A single tryptophan, the only one in the sequence, sits beside a strand of alternating isoleucines and polar residues in a DUF3060 domain-containing protein from Roseateles. That patch is the site for the nanobody followed here. Every structure described is a computer model, and every shift in binding comes from prediction, not experiment.

The target sequence: MICTIAIAALPLSVHAQPKGVGAIEVNDKVISISGNGHQRTFPCNGRKLEVMGSDHVVTTTGECSHVDVSGANNTVNTAIQAKGVLEVAGANQKVNWKAAGEIRQEISGSDHRIVRVP

The starting nanobody: QVKLQESGGGLVQPGESLTLSCAVSVRGYSIDSMGWYRQAPGKQREMVASITSEGITDYLDSVKGRFTVSRDNTKNTVKLQMNSLKPEDTAIYYCNADIRSEGTFIRYWGQGTQVTVSS

Structure prediction before any mutation:
Amino acid sequence: MICTIAIAALPLSVHAQPKGVGAIEVNDKVISISGNGHQRTFPCNGRKLEVMGSDHVVTTTGECSHVDVSGANNTVNTAIQAKGVLEVAGANQKVNWKAAGEIRQEISGSDHRIVRVP
Amino acid sequence: QVKLQESGGGLVQPGESLTLSCAVSVRGYSIDSMGWYRQAPGKQREMVASITSEGITDYLDSVKGRFTVSRDNTKNTVKLQMNSLKPEDTAIYYCNADIRSEGTFIRYWGQGTQVTVSS
Repeated sequence: MICTIAIAALPLSVHAQPKGVGAIEVNDKVISISGNGHQRTFPCNGRKLEVMGSDHVVTTTGECSHVDVSGANNTVNTAIQAKGVLEVAGANQKVNWKAAGEIRQEISGSDHRIVRVP
Repeated sequence: QVKLQESGGGLVQPGESLTLSCAVSVRGYSIDSMGWYRQAPGKQREMVASITSEGITDYLDSVKGRFTVSRDNTKNTVKLQMNSLKPEDTAIYYCNADIRSEGTFIRYWGQGTQVTVSS
């Protein structure tokens, strides 16, 4: 008579998304994500969004005044205030942005996909 | 895609000259304005010179009379002739190309080229 109970817990570990590593700073002026692999959603509330490092997936609700994406292979889905600013630098950044009015973009680096969405 | 490549930086002595050049690779877009910014250590990036597609120029006050911006609309190349260089001109120089597209203003930046004027 052998205990067969020890293995029943294995499936639960498969459902977790990998946790990102690196600092996340949120205060009344800025949402700042650094490091690697964060997958997060924030209410922007007119703040600056800074995404630095690599392999982040960041979505905002509400509007940001300024969005700055640097590093590599980040995906950002965001809304930007009229007269707001989008800065994209580094490599292979994917940014889906929307705005009710005109914005300014400042782009450097390579292989980005920056698309205005409805 | 829009790509910018600067060249012409280097180390010079005071009073000498350099020519910076920036080649812009773009397909299907007209470039509205081109120009040069610089950033010294610990300082904010500042406009040095700009030129519109019609040839209208603007300059930072401290470089007027010493620096000349020009562009070739056929080759999409912008140049900065820098004469009478001073140690205070030491900085990383970045070119920019400005395009209006899809209801947005887009400024594209180069990677920068170092200019060092020895003291």

Residues are numbered sequentially along each chain, with no antibody numbering scheme. The nanobody's CDR3 lies alongside the target strand, and the backbones of its F105, R107 and framework residue W109 pair with target I103, Q105 and I107. Nanobody I106 and Y108 rest against target I107, while nanobody R100 forms a salt bridge with target E102. Each mutant is built on the best nanobody so far, the working design, and compared with it.

What happens when E102Q removes a negative charge from CDR3?

Result: The mutant scores level with the working design and is not kept. The backbone of nanobody E102 hydrogen-bonds to target R116, whereas Q102 only grazes that arginine. Neither the bond nor the charge seems decisive in this setting.

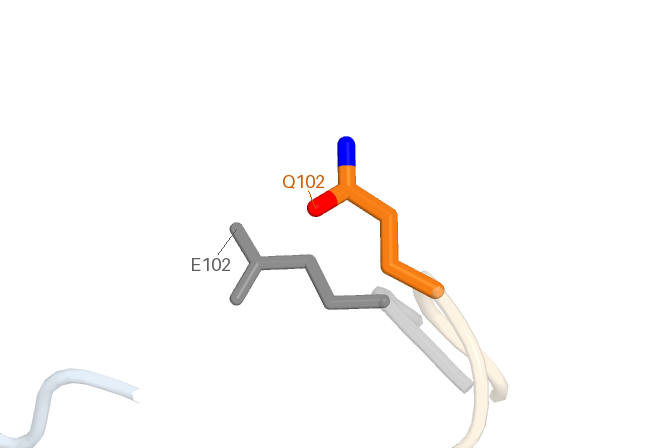
E102Q, with no target residue near enough to draw; close-ups show the old side chain in gray, the new one in orange and target residues in blue. Dashes in these pictures mark polar contacts in a single prediction; the text follows the consensus of the predictions, so the two can differ.

How does T104I, which trades a small polar CDR3 side chain for a larger hydrophobic one, fare?

Result: It brings a large predicted loss. T104 hydrogen-bonds to target Q105 and the backbone of target I103, while the mutant cannot be placed reliably on the target. Isoleucine both removes a hydroxyl and adds bulk, and crowding beside the paired strands is one plausible cause.

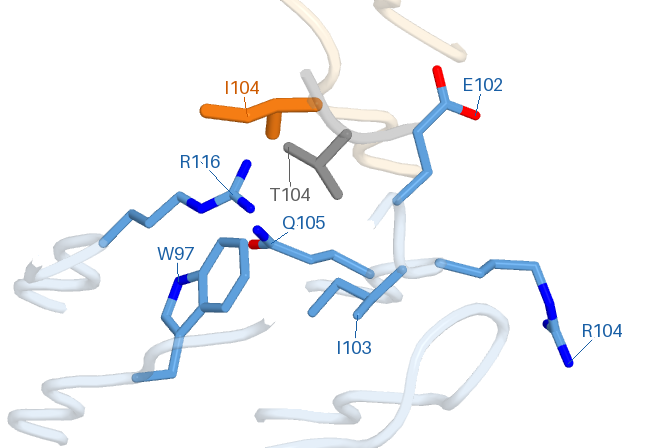
T104I, shown with target W97, I103, Q105 and their neighbors.

What about R107N/Y108F, which puts a short amide and a ring without a hydroxyl at the end of CDR3?

Result: The pair scores far below the working design. R107 pairs its backbone with target Q105 and I107 and leans on target E106, although it also lies near the like charge of target R104. Y108 covers target I107. The mutant has no dependable binding geometry, and the effects of the two changes cannot be separated.

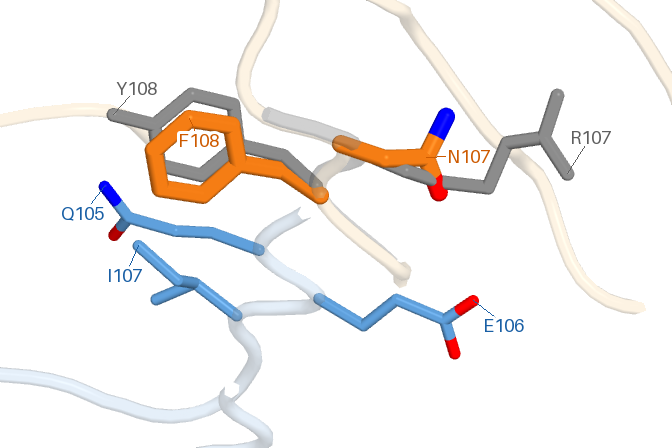
R107N/Y108F beside target Q105, E106 and I107.

Suppose CDR3 gives up one large side chain and acquires another, as in R100G/G103F?

Result: This mutant is predicted to bind much more weakly. Glycine cannot make R100's salt bridge to target E102, and phenylalanine adds a ring where G103 only brushes target E102, I103 and R116. The missing bridge is a reasonable suspect, but there is no trustworthy model of the complex, and neither change is tested alone.

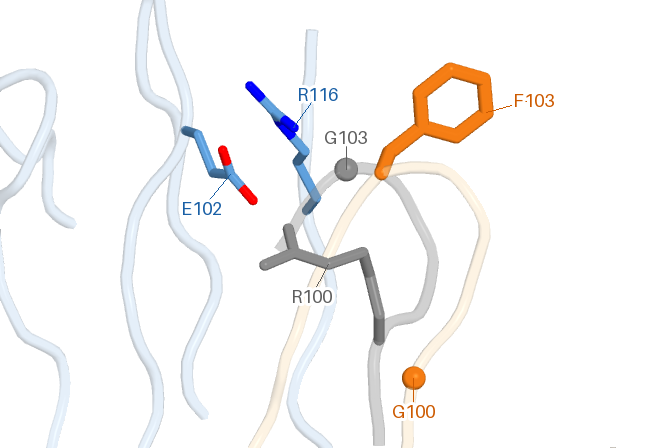
R100G/G103F with target E102 and R116.

What does a short, branched side chain do in place of arginine, in R107V?

Result: The modelled interface deteriorates sharply, and no clear arrangement emerges. Valine removes any repulsion from target R104, but also the long, positive side chain lying against target E106. Valine generally suits strands, so a liking for strand geometry is apparently not enough here.

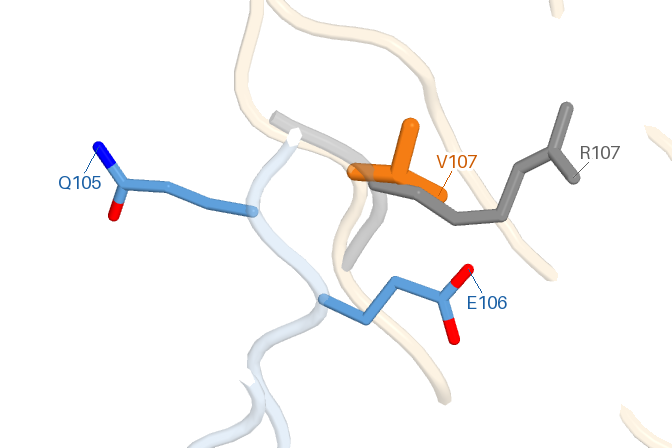
R107V next to target Q105 and E106.

How does CDR3 respond to T104A/F105Y, which takes a hydroxyl from one residue and adds one to the next?

Result: The mutant comes out ahead in the prediction and becomes the working design. Threonine's hydrogen bonds give way to an alanine nestled against target W97, I103 and Q105. Y105 keeps the backbone pairing with target I103 and Q105, though it loses phenylalanine's contact with target R104. A methyl group may fit the space by the tryptophan better than threonine does, but either change could be responsible.

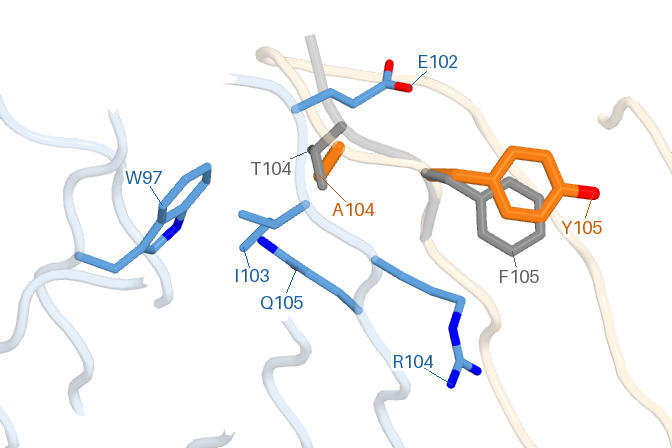
T104A/F105Y among target W97, E102, I103, R104 and Q105.

What if Y108K exchanges the aromatic ring at the end of CDR3 for a flexible, charged chain?

Result: The mutant falls far behind in the prediction, with no reliable placement on the target. Tyrosine offers a broad face to the hydrophobic side chain of target I107, and lysine is probably a poor substitute for that surface.

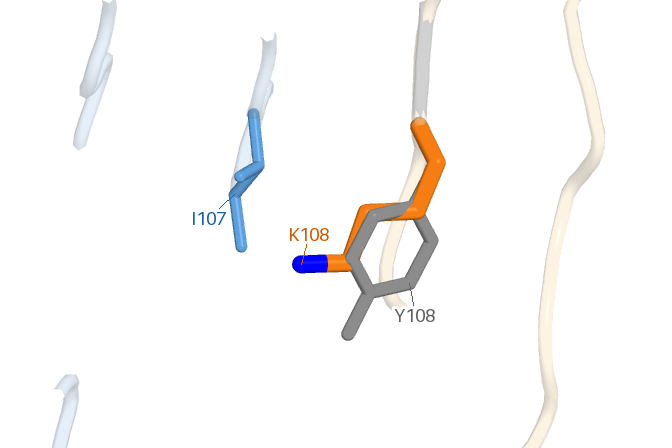
Y108K alongside target I107.

Where does A104L/Y105M lead, with two aliphatic side chains in the middle of CDR3?

Result: It leads to a steep predicted loss. A104 fits against target W97, I103 and Q105, and Y105 pairs with the strand, but the mutant's contacts cannot be read with confidence. Together with T104I, this suggests that nanobody position 104 has little room, although methionine may contribute too.

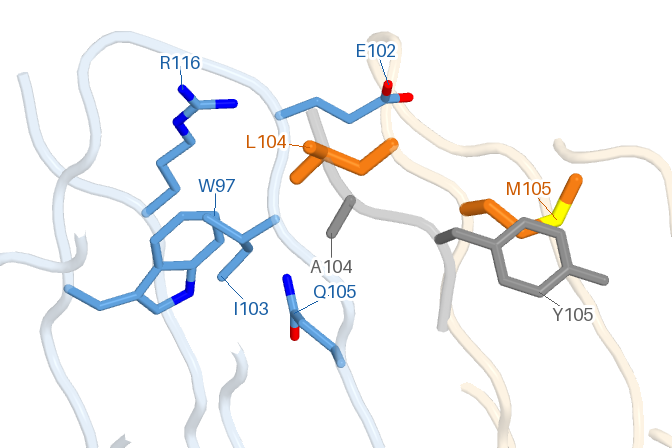
A104L/Y105M with target residues including W97, I103 and Q105.

What comes of E102Q/G103P, a neutral amide followed by a rigid proline?

Result: The mutant scores far below the working design and finds no convincing position. In the working design, nanobody E102 only skims target W97 and R116, but G103 makes a backbone hydrogen bond with target I103. Proline restricts the backbone and lacks an amide hydrogen, which makes it the likelier cause.

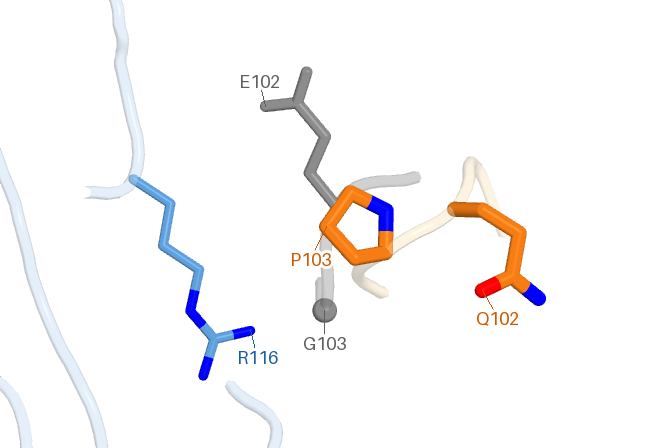
E102Q/G103P near target R116.

And how does E102Q behave alone, now that A104 and Y105 are in place?

Result: It gives a predicted gain and joins the working design. Where glutamate makes only glancing contact, the backbone of Q102 hydrogen-bonds to target R116. Nanobody R107 also regains its contact with target E106. The same change makes no difference in the starting nanobody, so its effect seems to depend on how the neighboring residues set the loop.

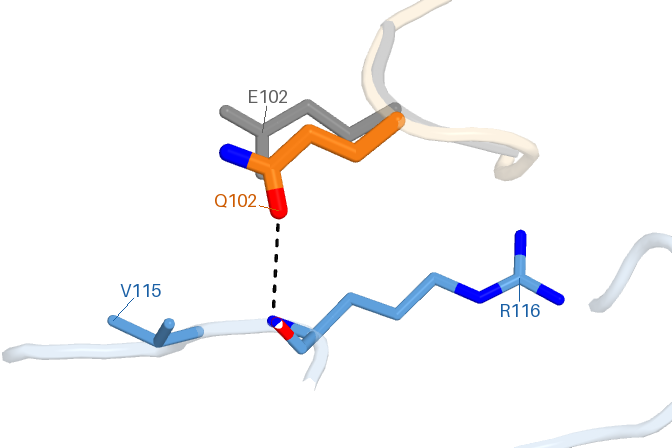
E102Q with target V115 and R116.

What is the effect of a small polar side chain at nanobody position 107, through R107S?

Result: Predicted binding is much weaker, and the complex is no longer well defined. Serine could in principle make the same backbone bonds to target Q105 and I107, but it lacks arginine's reach and charge beside target E106. As with valine, the side chain appears to matter even where the hydrogen bonds come from the backbone.

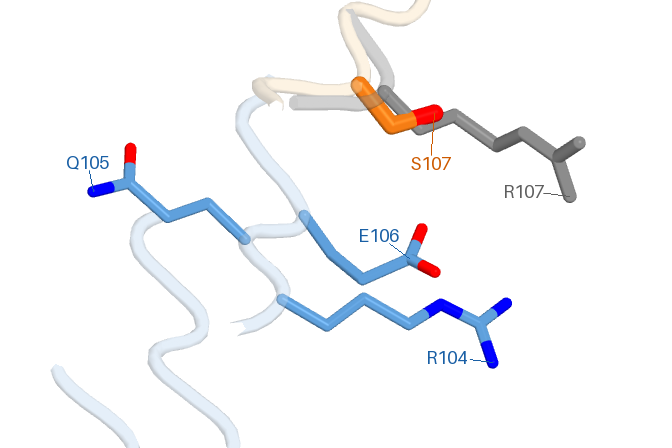
R107S beside target R104, Q105 and E106.

What happens when R107A/Y108N shrinks both residues at the end of CDR3?

Result: The mutant comes out far behind in the prediction. The nanobody also sits differently. A107 pairs its backbone with target I114 and R116, in place of Q105 and I107, and rests on target V115. N108 loses tyrosine's contact with target I107 and only brushes target W97, Q105 and R116. The original side chains may help select which stretch of the target CDR3 pairs with.

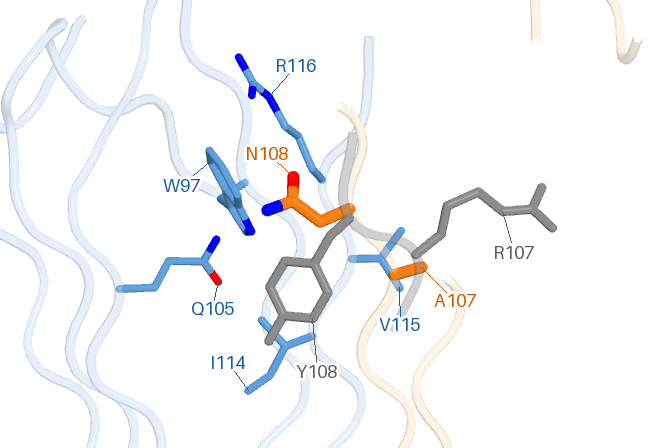
R107A/Y108N with target W97, Q105, I114, V115 and R116.

How does a proline in the middle of CDR3, Y105P, compare?

Result: The modelled interface deteriorates severely, leaving no credible placement. The backbone of Y105 hydrogen-bonds with target I103 and Q105. Proline cannot donate a backbone hydrogen bond, so it probably breaks the pairing at its center.

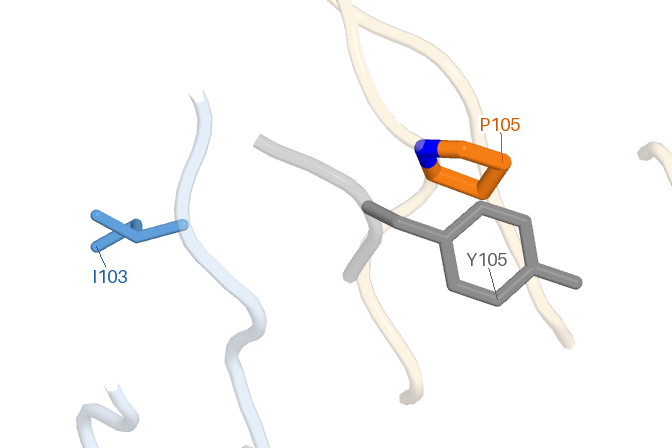
Y105P next to target I103.

What about I31L/G103Y, a conservative swap in CDR1 together with a new ring in CDR3?

Result: This mutant scores above the working design and replaces it. Y103 keeps glycine's backbone bond with target I103 and lays its side chain against target R116, while the Q102 bond to R116 and the A104 contact with target W97 are lost. Aromatic rings often stack well on arginine, and nanobody residue 31 has no steady target contact before or after. Tyrosine is therefore the likelier source of the gain, though it is not tested alone.

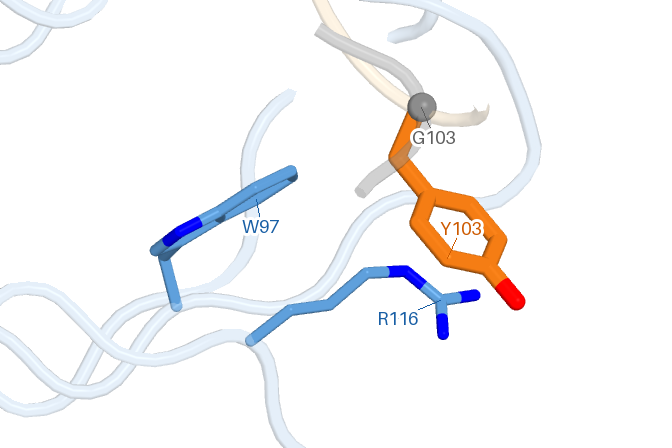
G103Y with target W97 and R116.

What follows when Y103N/Y108D turns two CDR3 tyrosines into small polar residues?

Result: A large predicted loss follows, and the nanobody's position becomes uncertain. The changes remove the rings that cover target R116 and I107. Asparagine offers much less surface, and aspartate would bring a charge to a hydrophobic contact, so either could account for the drop.

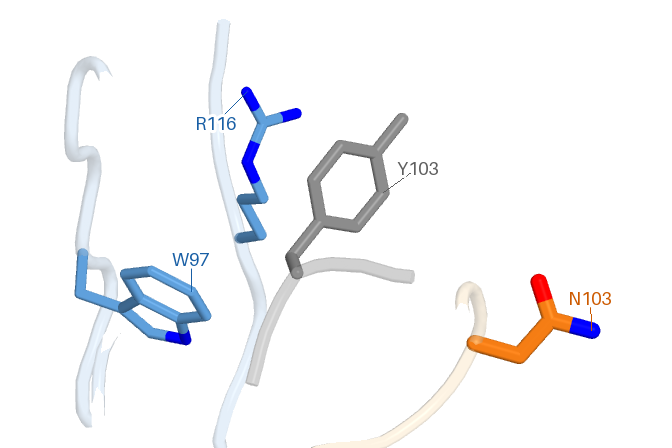
Y103N with target W97 and R116.

How does R107E/Y108R fare, reversing one charge and adding another next door?

Result: It is predicted to bind far more weakly, with no settled geometry. In the working design, R107 pairs with the backbone of target Q105 and I107, and Y108 lies on I107. Glutamate might be repelled by target E106, and arginine may replace the ring poorly, but the pair does not distinguish these explanations.

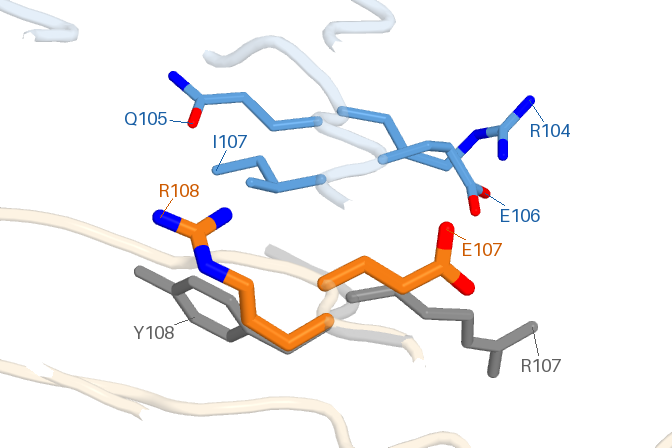
R107E/Y108R among target R104, Q105, E106 and I107.

The best design overall carries I31L/E102Q/G103Y/T104A/F105Y. It scores far above the starting nanobody, and its interface is predicted with confidence.

Its sequence: QVKLQESGGGLVQPGESLTLSCAVSVRGYSLDSMGWYRQAPGKQREMVASITSEGITDYLDSVKGRFTVSRDNTKNTVKLQMNSLKPEDTAIYYCNADIRSQYAYIRYWGQGTQVTVSS

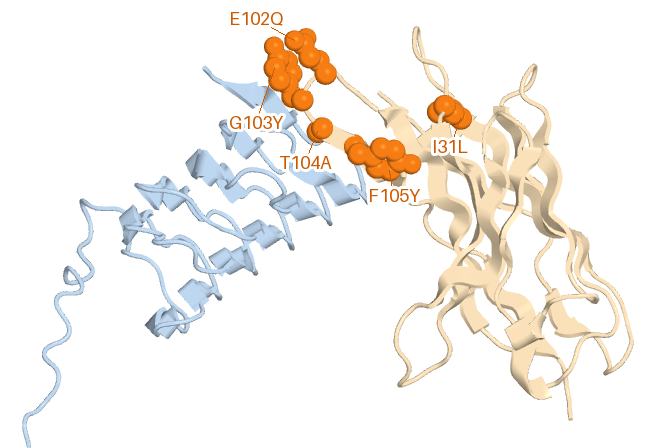
The whole final complex, with the target in pale blue, the nanobody in pale orange and the side chains that differ from the start as orange spheres.

The predictions favor a binder that pairs with the target's strand, using the backbones of nanobody residues 103, 105, 107 and 109 to meet target I103, Q105 and I107. Around that pairing, the favored design has a tyrosine at 103 against target R116, a small alanine at 104 against target I103 and Q105, an aromatic residue at 105 and, with those last two in place, a neutral glutamine at 102. Nanobody I106 and Y108 supply nonpolar cover for target I107, W109 rests on target S108, and R100 keeps its salt bridge to target E102. Arginine is preferred at nanobody position 107 over every replacement tried, although its final contacts, all through the backbone, do not explain why.

The predictions argue against proline in the paired stretch, bulky side chains at nanobody position 104, and charged or small polar residues in place of Y108. Removing R100 also looks risky, though that evidence comes only from a double mutant.